# Tuning an antibody against a bacterial antibiotic biosynthesis monooxygenase

The target monooxygenase: MAKRVTAVARVRARAGAEERVKRACLALVAPSRGEAGCLNYDLHQSADDPALFLFYENWESREDLERHLESKHSVQFDESTAGLLAEPEEVTFWEKLG

The starting antibody Fv: VH: QVQLQESGPGLVKPSETLSLTCTVSGGSEEPFLPRWGWIRQPPGKGLEWIGSISKYGNPFYNPSLKSRVTISVDTSKNQFSLKMNSMTAADTAVYYCAREVMLWYFGRPAGNTFYILYWGQGTLVTVSS VL: QSALTQPPSVSGAPGQRVAISCTGSSANIGAGNYMHWYQQLPRTAPKLLIYGNNKRPSGVPDRFSGSQSGTSASLVITGLQPEDEADYFCQSDDGNPRYQVFGTGTKVTVL

Structure prediction before any mutation:
């Protein structure tokens, strides 16, 4: 059986781009939840920094996450946020222990 | 360890289509979201990215070349290819195939970025009558 | 479609330090970019030298180092050796990580 993948993605908008980045992040949510192998796809905004967004995602397999990153909505996200991020998007991967 | 070898004609007539193949061999490592790419270098000049294709068949092309370029994959032969239409003398270059990878680490920050891990030896393509 | 600009050449004597800059615009190649570097020895294919701003693949000597700040990156060679005479190219994206852009290239000459 394929191993589940837990990913946390951090996206930080440049000053003045917060609303545009927020809209781009929100546009990912519904299509991503509809993908085969998506267990959850949850967008958060930092309580302390309105420019910082966080995705908490679980996928049935690495291949499902790879297909997600190749999806039209993921390609569109990269197109629409080009030049709007304050720093490189950061992704960390986690193993569930409990 | 992955090895890449370009093959195809070294001479192309003006207005004709260049067709190159890259044969992939060796290695069983599976980096996250790998891509295959084509890069060219005119004699004495710099490097120009032509385009890439993902494991899942999604191509991405240099916008300046997009109208003339097609990249495809034949997984049954461990090959990927480049077709470039309407060749001119300005397209004379060494053409490299490449293995691209995304930055990835378990338990450490990873980035949405691609870099070229392995390059082919390159093949000179001359556009001349 | 933004270019990455490098000086055309730099030079140094053996044992010296040289630095190669790679600069993009803040509008197109700013935040959200990683920088990678390739060495091309005469009449050979390029090879990976630095990836992810500052990481060295196995086999690259520690006298090569990279750094990045804002829209600018730097490759530093300390203890310059005659075999370091080569062309050096930076590479990043154009603001969209799916697309690649190479720098204009820098020839390093060892005096």
């Amino acid at each position: 059986m394929a191993k589940r993948v837990t990913a946390v993605a951090r996206v930080r908008a440049r000053a003045g781009a917060e609303e545009r980045v927020k809209r781009a992040c929100l546009a990912l949510v519904a299509p991503s939840r509809g993908e085969a192998g998506c267990l959850n796809y949850d967008l958060h905004q930092s309580a302390d920094d309105p420019a910082l967004f966080l995705f908490y995602e679980n996928w049935e397999s690495r291949e499902d996450l790879e297909r997600h990153l190749e999806s039209k909505h993921s390609v569109q996200f990269d197109e629409s946020t080009a030049g709007l991020l304050a720093e490189p998007e950061e992704v960390t991967f986690w193993e569930k222990l409990g | 360890q992955v090895q890449l070898q370009e093959s195809g004609p070294g001479l192309v007539k003006p207005s004709e289509t260049l067709s190159l193949t890259c044969t992939v061999s060796g290695g069983s490592e599976e980096p996250f979201l790998p891509r295959w790419g084509w890069i060219r270098q005119p004699p004495g000049k710099g490097l120009e990215w032509i385009g890439s294709i993902s494991k899942y068949g999604n191509p991405f092309y240099n916008p300046s070349l997009k109208s003339r370029v097609t990249i495809s994959v034949d997984t049954s032969k461990n090959q990927f290819s480049l077709k470039m239409n309407s060749m001119t003398a300005a397209d004379t270059a060494v053409y490299y195939c490449a293995r691209e990878v995304m930055l990835w680490y378990f338990g450490r920050p990873a980035g949405n970025t691609f870099y070229i891990l392995y390059w082919g030896q390159g093949t000179l393509v001359t556009v001349s009558s | 479609q933004s270019a990455l600009t490098q000086p055309p050449s730099v030079s140094g004597a053996p044992g010296q330090r040289v630095a190669i800059s790679c600069t993009g615009s803040s509008a197109n190649i700013g935040a959200g970019n990683y920088m990678h570097w390739y060495q091309q020895l005469p009449r050979t294919a390029p090879k990976l030298l630095i990836y992810g701003n500052n990481k060295r693949p196995s086999g690259v000597p520690d006298r090569f180092s990279g750094s990045q700040s804002g829209t600018s990156a730097s490759l530093v060679i300390t203890g310059l050796q005659p075999e370091d005479e080569a062309d050096y190219f930076c590479q990043s994206d154009d603001g969209n990580p799916r697309y690649q852009v190479f720098g204009t290239g820098t020839k390093v000459t060892v005096l």

The site joins an acid-rich helical surface, from target Arg62 to Glu79, with a loop and strand running to Phe93. Numbering is sequential along each chain. Antibody residues are marked heavy or light, and all others belong to the target.

Every structure and binding effect here is computed rather than measured. Each round is compared with the template, the best design so far.

## Round 1: heavy Pro109 to Leu

Heavy Pro109, in CDR-H3, rests against target Glu90 and Thr92. What does leucine do here?

Prediction: The modelled interaction gets stronger, and the replacement enters the template. Leucine contacts Val91 and Phe93 and takes over a backbone hydrogen bond to Val91 from heavy Ala110, while heavy Arg108 gains a salt bridge to Glu90. Leucine's backbone NH, which proline lacks, probably suits this strand.

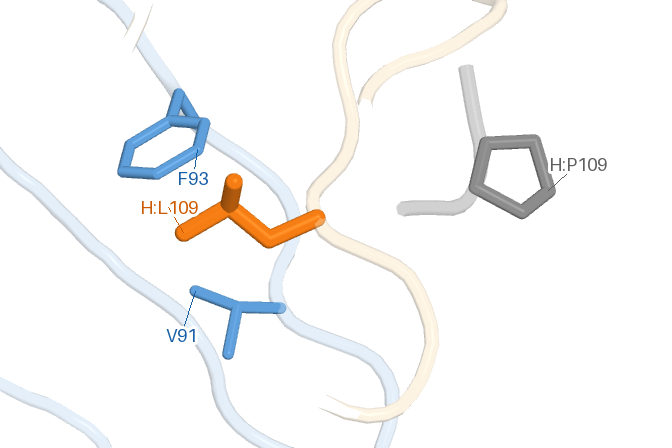
Heavy Pro109 (gray, overlaid on the new pose) to Leu (orange), with target Val91 and Phe93 (blue). Throughout, dashed lines are the polar contacts of just the one model drawn; the text follows the consensus of the predictions, so the two can differ.

## Round 2: light Asn96 to Gly

Light Asn96, in CDR-L3, lies against target Asp78. How does glycine compare?

Prediction: The replacement is computed to be unfavorable and is dropped. Glycine makes no lasting contact and may loosen the loop.

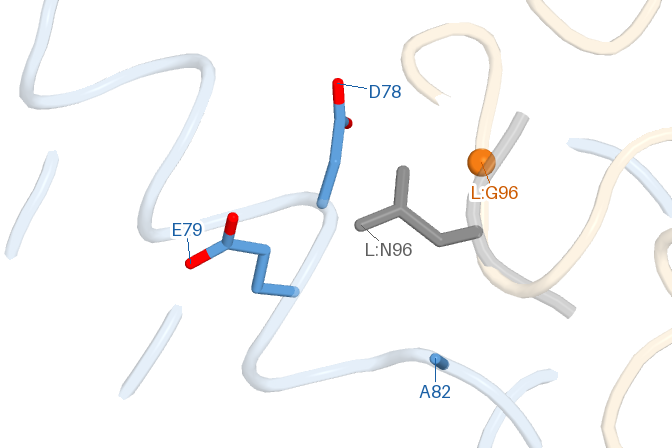
Light Asn96 to Gly, with target Asp78, Glu79 and Ala82.

## Round 3: heavy Tyr56 to Phe, heavy Gly111 to Arg

Heavy Tyr56, in CDR-H2, hydrogen-bonds to target Glu66 and touches Arg67. Heavy Gly111 pairs backbones with Glu89. What follows from phenylalanine and arginine?

Prediction: The pair is predicted to be helpful, and both join the template. Phenylalanine loses the hydrogen bond but adds contact with Glu63. Arginine keeps the backbone pairing, reaches Leu69 and forms salt bridges with Asp78 and Glu89, while heavy Asn112 gains a hydrogen bond to Asp78. Filling the space beside Leu69 may help, though neither replacement is tested alone.

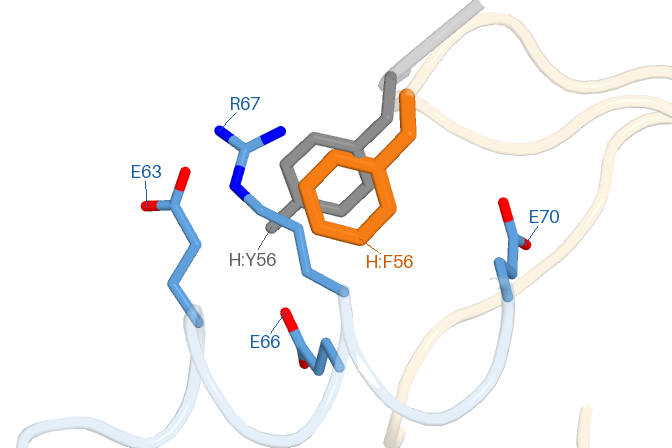
Heavy Tyr56 to Phe, with target Glu63, Glu66, Arg67 and Glu70.

## Round 4: heavy Phe60 to Asn, heavy Asn112 to Glu

Heavy Phe60 touches target Val75, and heavy Asn112 hydrogen-bonds to Asp78. What if they become asparagine and glutamate?

Prediction: The modelled interaction gets weaker, so the template stands. The Val75 contact disappears, and glutamate sits near the negative Asp78. Repulsion is a plausible contributor.

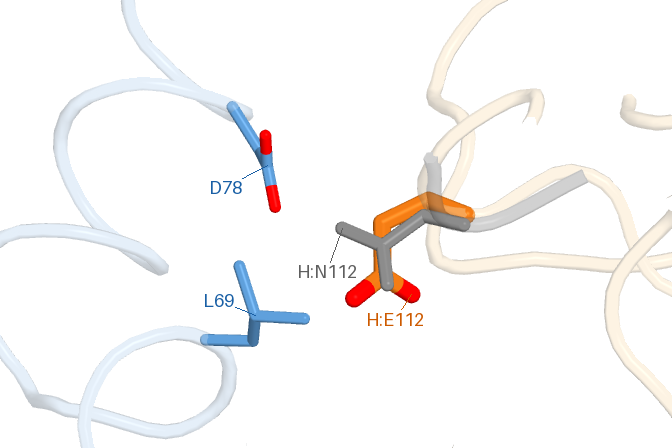
Heavy Asn112 to Glu, with target Leu69 and Asp78.

## Round 5: heavy Phe32 to Leu, heavy Asn112 to Trp

Heavy Phe32, in CDR-H1, nestles among target Arg62, Leu65, Glu66, Leu69 and Phe93, while heavy Asn112 bonds to Asp78. How do leucine and tryptophan fare?

Prediction: This pair is computed to be strongly unfavorable and is discarded. The antibody shifts, leucine finds no stable contact, and tryptophan leans on Leu69 without the Asp78 bond. Lost packing and added bulk may both matter.

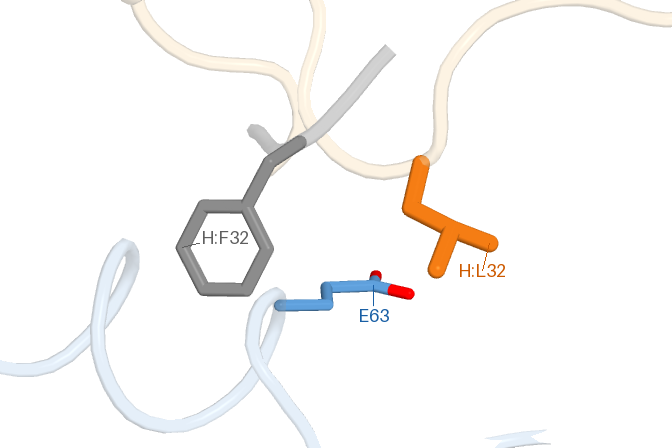
Heavy Phe32 to Leu, with target Glu63 and the old binder overlaid on the new pose.

## Round 6: light Ala31 to Tyr

Light Ala31, in CDR-L1, shares a backbone hydrogen bond with target Glu87. What does tyrosine change?

Prediction: The modelled interaction stays about level, and the template keeps alanine. Tyrosine trades that bond for contact with Arg14, perhaps an even exchange.

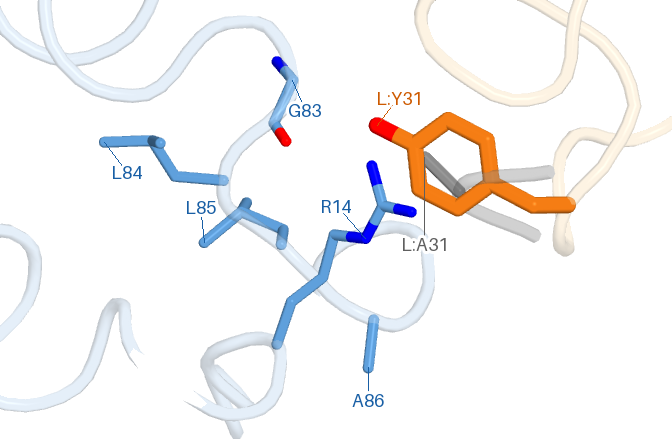
Light Ala31 to Tyr, with target Arg14 and Gly83 through Ala86.

## Round 7: heavy Leu33 to Phe, light Gly95 to Gln

Heavy Leu33 sits against target Glu66, Leu69 and Glu70, while light Gly95 grazes Ala82 and Gly83. What comes of phenylalanine and glutamine?

Prediction: They are predicted to be harmless, but are not adopted. Both keep the same partners, so the extra bulk apparently adds little.

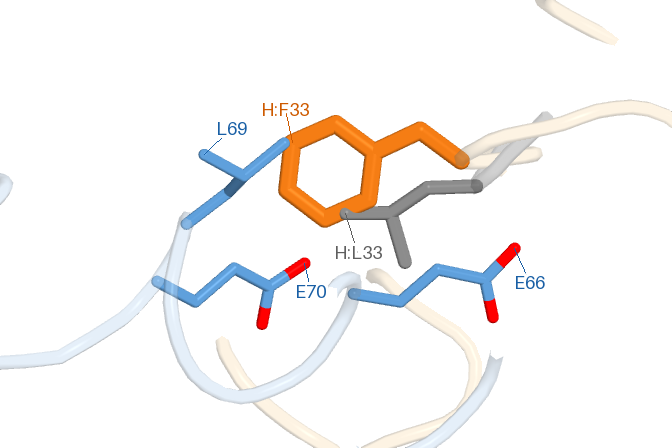
Heavy Leu33 to Phe, with target Glu66, Leu69 and Glu70.

## Round 8: heavy Phe56 to Trp, heavy Arg108 to Phe

Heavy Phe56 contacts target Glu63, Glu66 and Arg67. Heavy Arg108 touches Thr92 and forms a salt bridge with Glu90. How do tryptophan and phenylalanine compare?

Prediction: The modelled interaction gets much weaker, and neither is kept. Tryptophan exchanges Glu66 for Glu70, while phenylalanine touches Glu90 without pairing with its charge. Either the larger ring or the missing charge could be responsible.

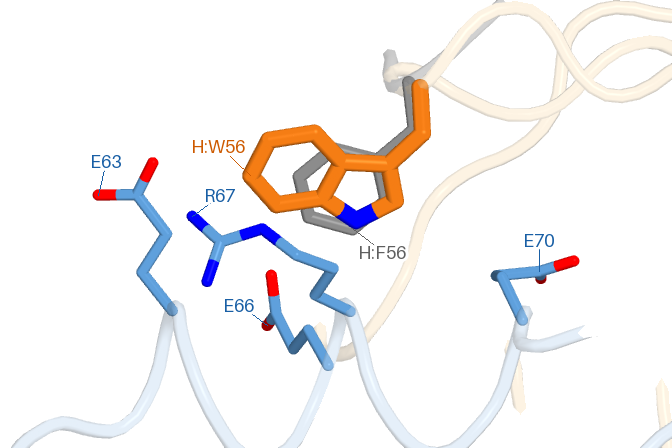
Heavy Phe56 to Trp, with target Glu63, Glu66, Arg67 and Glu70.

## Round 9: heavy Phe32 to Ser

Heavy Phe32 spans the target helix around Leu65 and the strand at Phe93. What happens with serine?

Prediction: Serine is predicted to be harmful, so phenylalanine stays. The small polar side chain holds no steady contact, suggesting that this patch needs a large hydrophobic partner.

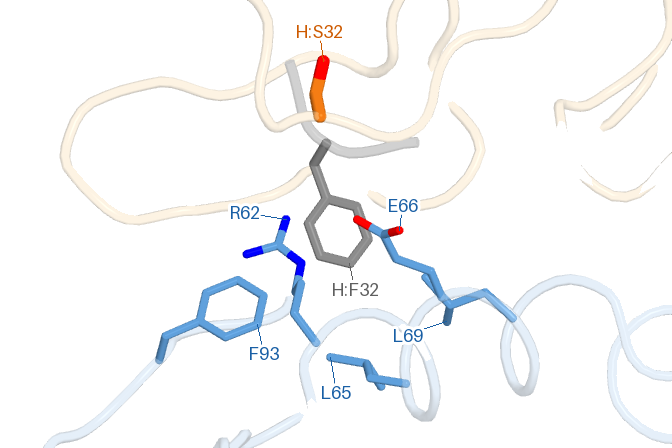
Heavy Phe32 to Ser, with target Arg62, Leu65, Glu66, Leu69 and Phe93.

## Round 10: heavy Asn112 to Tyr, light Ser26 to Glu

Heavy Asn112 hydrogen-bonds to target Asp78, and the backbone of light Ser26 to Arg14. What do tyrosine and glutamate bring?

Prediction: The computed effect is very unfavorable, and the template stands. Both bonds vanish as tyrosine settles on Leu69 and glutamate only skims Arg14. Together with round 5, this hints that large rings suit heavy position 112 poorly.

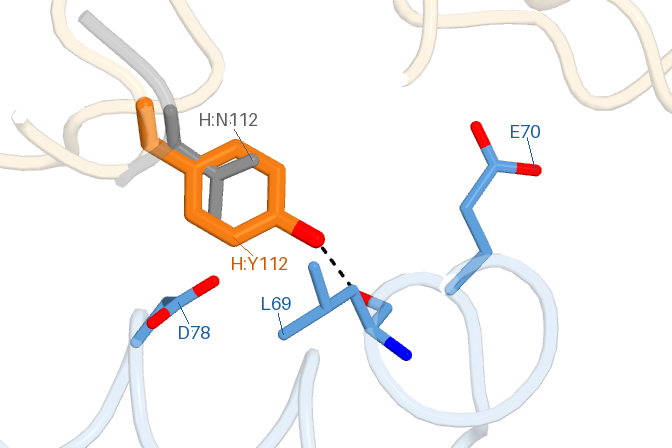
Heavy Asn112 to Tyr, with target Leu69, Glu70 and Asp78.

## Round 11: heavy Phe32 to Asp, light Arg98 to Leu

Heavy Phe32 covers the patch around target Leu65. Light Arg98 touches Val75, bonds to the Leu69 backbone and forms a salt bridge with Asp78. What about aspartate and leucine?

Prediction: The pair is predicted to be harmful and is left out. Aspartate forms a salt bridge with Arg62 but lies near the negative Glu66, and leucine loses hold of the target. The new bridge probably cannot repay these costs.

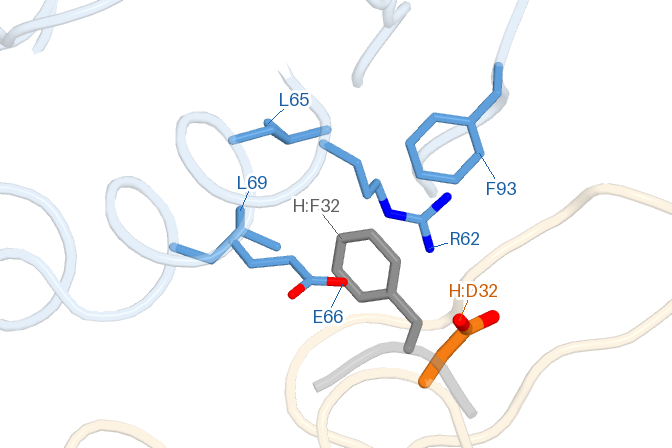
Heavy Phe32 to Asp, with target Arg62, Leu65, Glu66, Leu69 and Phe93.

## Round 12: light Pro97 to Gly

Light Pro97 rests on target Asp78. How does glycine do?

Prediction: The replacement is computed to be about neutral, and the template keeps proline. Glycine gives up the contact, which apparently contributes little.

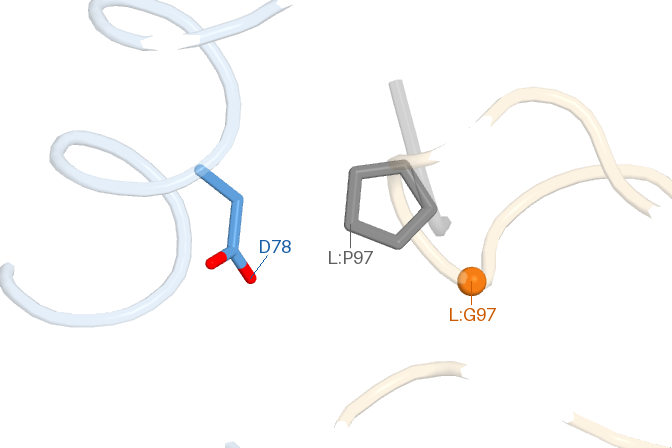
Light Pro97 to Gly, with target Asp78.

## Round 13: heavy Glu30 to Trp

Heavy Glu30 only brushes target Arg62. What difference does tryptophan make?

Prediction: The modelled interaction hardly changes, and glutamate stays. Tryptophan also just brushes Arg62, so its ring probably goes unused.

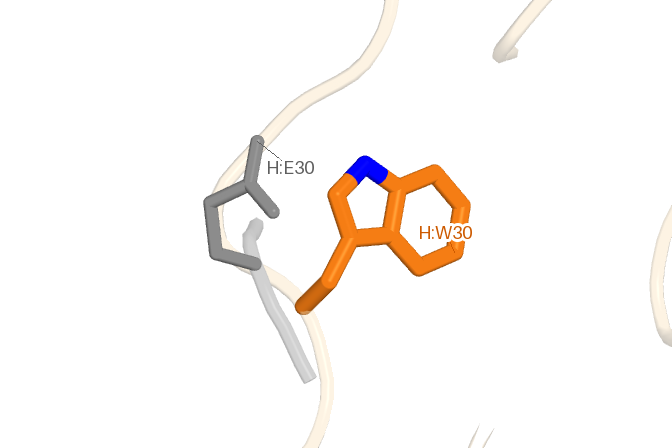
Heavy Glu30 to Trp, with no target residue near enough to draw.

## Round 14: heavy Ala110 to Ile, light Gly95 to Leu

Heavy Ala110 has only glancing contact with target Glu89, as does light Gly95 with Ala82 and Gly83. What results from isoleucine and leucine?

Prediction: Together they are computed to be favorable, and both enter the template. Isoleucine lies against Pro88 and Glu90, while leucine remains peripheral. Isoleucine's new packing and preference for strands offer a likely explanation, though its effect is not isolated.

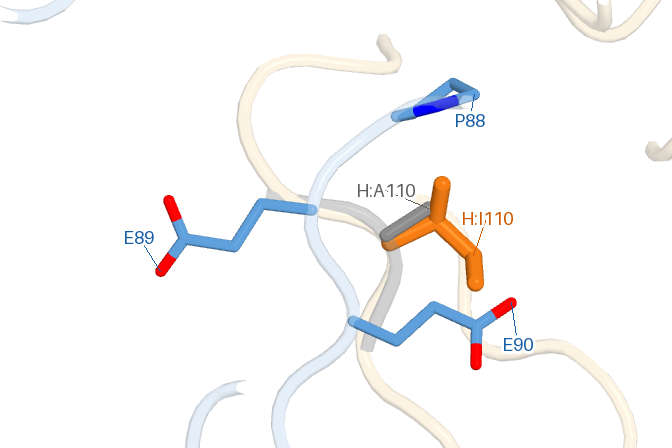
Heavy Ala110 to Ile, with target Pro88, Glu89 and Glu90.

## Round 15: heavy Gly107 to Asp, heavy Arg111 to Leu

Heavy Gly107 skims target Val91 and Thr92. Heavy Arg111 contacts Leu69 and forms salt bridges with Asp78 and Glu89. How do aspartate and leucine fare?

Prediction: The pair is predicted to be harmless, without displacing the template. Aspartate stays marginal. Leucine loses the salt bridges but keeps the Leu69 packing and Glu89 backbone bond, and adds Val91. Packing may therefore stand in for charge here.

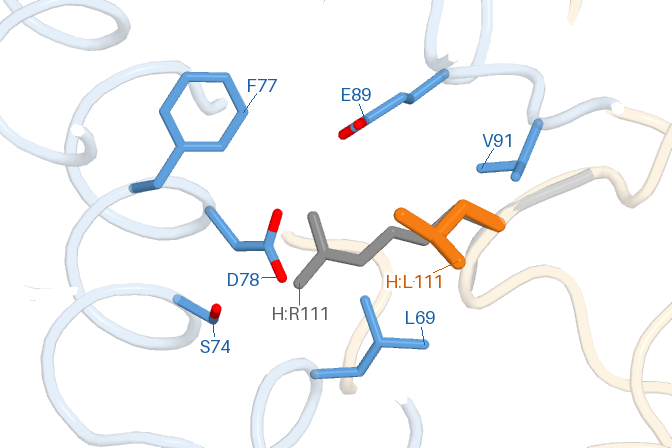
Heavy Arg111 to Leu, with target residues including Leu69, Asp78, Glu89 and Val91.

## Round 16: heavy Lys55 to Arg, heavy Trp104 to Phe

Heavy Lys55 forms a salt bridge with target Glu66, and heavy Trp104 meets Phe93. What changes with arginine and phenylalanine?

Prediction: The computed effect is roughly neutral, and neither is adopted. Both contacts persist, probably because charge and aromatic character are conserved, although heavy Arg108 loses its contacts with Glu90 and Thr92.

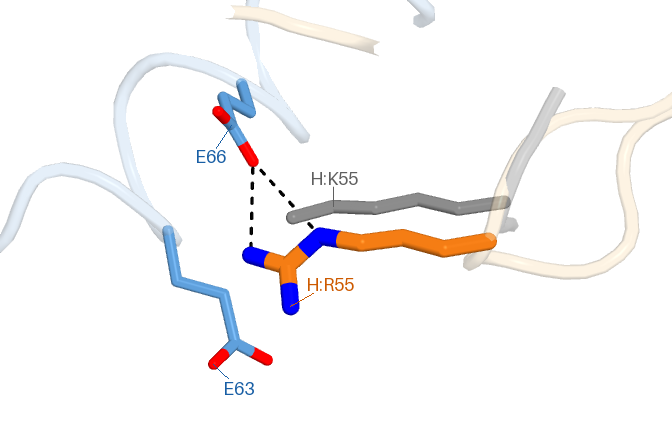
Heavy Lys55 to Arg, with target Glu63 and Glu66.

## Round 17: light Asn96 to Ser

Light Asn96 now only grazes target Glu79 and Ala82. What does serine do?

Prediction: The modelled interaction is about the same, so asparagine remains. Serine lightly touches Ala82. A small polar side chain may restrain the loop better than glycine does.

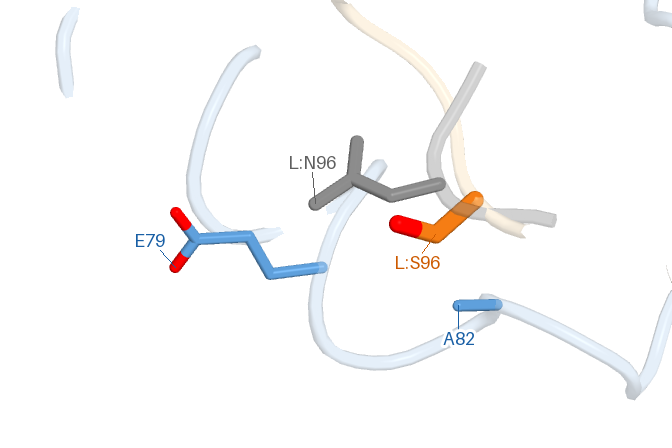
Light Asn96 to Ser, with target Glu79 and Ala82.

## The resulting design

The best design comes from round 14: VH: QVQLQESGPGLVKPSETLSLTCTVSGGSEEPFLPRWGWIRQPPGKGLEWIGSISKFGNPFYNPSLKSRVTISVDTSKNQFSLKMNSMTAADTAVYYCAREVMLWYFGRLIRNTFYILYWGQGTLVTVSS VL: QSALTQPPSVSGAPGQRVAISCTGSSANIGAGNYMHWYQQLPRTAPKLLIYGNNKRPSGVPDRFSGSQSGTSASLVITGLQPEDEADYFCQSDDLNPRYQVFGTGTKVTVL

It carries heavy Tyr56 to Phe, heavy Pro109 to Leu, heavy Ala110 to Ile, heavy Gly111 to Arg and light Gly95 to Leu. Its modelled interaction is much stronger than the starting antibody's, and its interface is predicted with confidence.

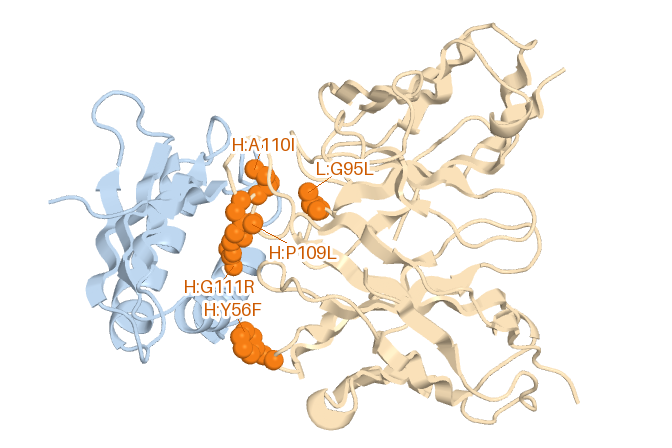
The final complex, with the target pale blue, the binder pale orange and changed side chains as orange spheres.

## What this target wants

Along the target's Pro88 to Phe93 stretch, the predictions favor backbone pairing backed by side-chain packing: leucine at heavy 109, probably isoleucine at heavy 110, and arginine or leucine at heavy 111, reaching Leu69.

On the helical surface, they favor phenylalanine at heavy 32. They accept leucine or phenylalanine at heavy 33, and lysine or arginine at heavy 55, facing Glu66. Paired replacements suggest, less firmly, keeping heavy Phe56, heavy Arg108, light Arg98 and the small, neutral heavy Asn112 beside target Asp78.

The predictions argue against smaller or polar residues at heavy 32, glycine at light 96 and, tentatively, acidic or bulky aromatic residues at heavy 112. Extra bulk that finds no new surface, as at heavy 30, brings no predicted gain.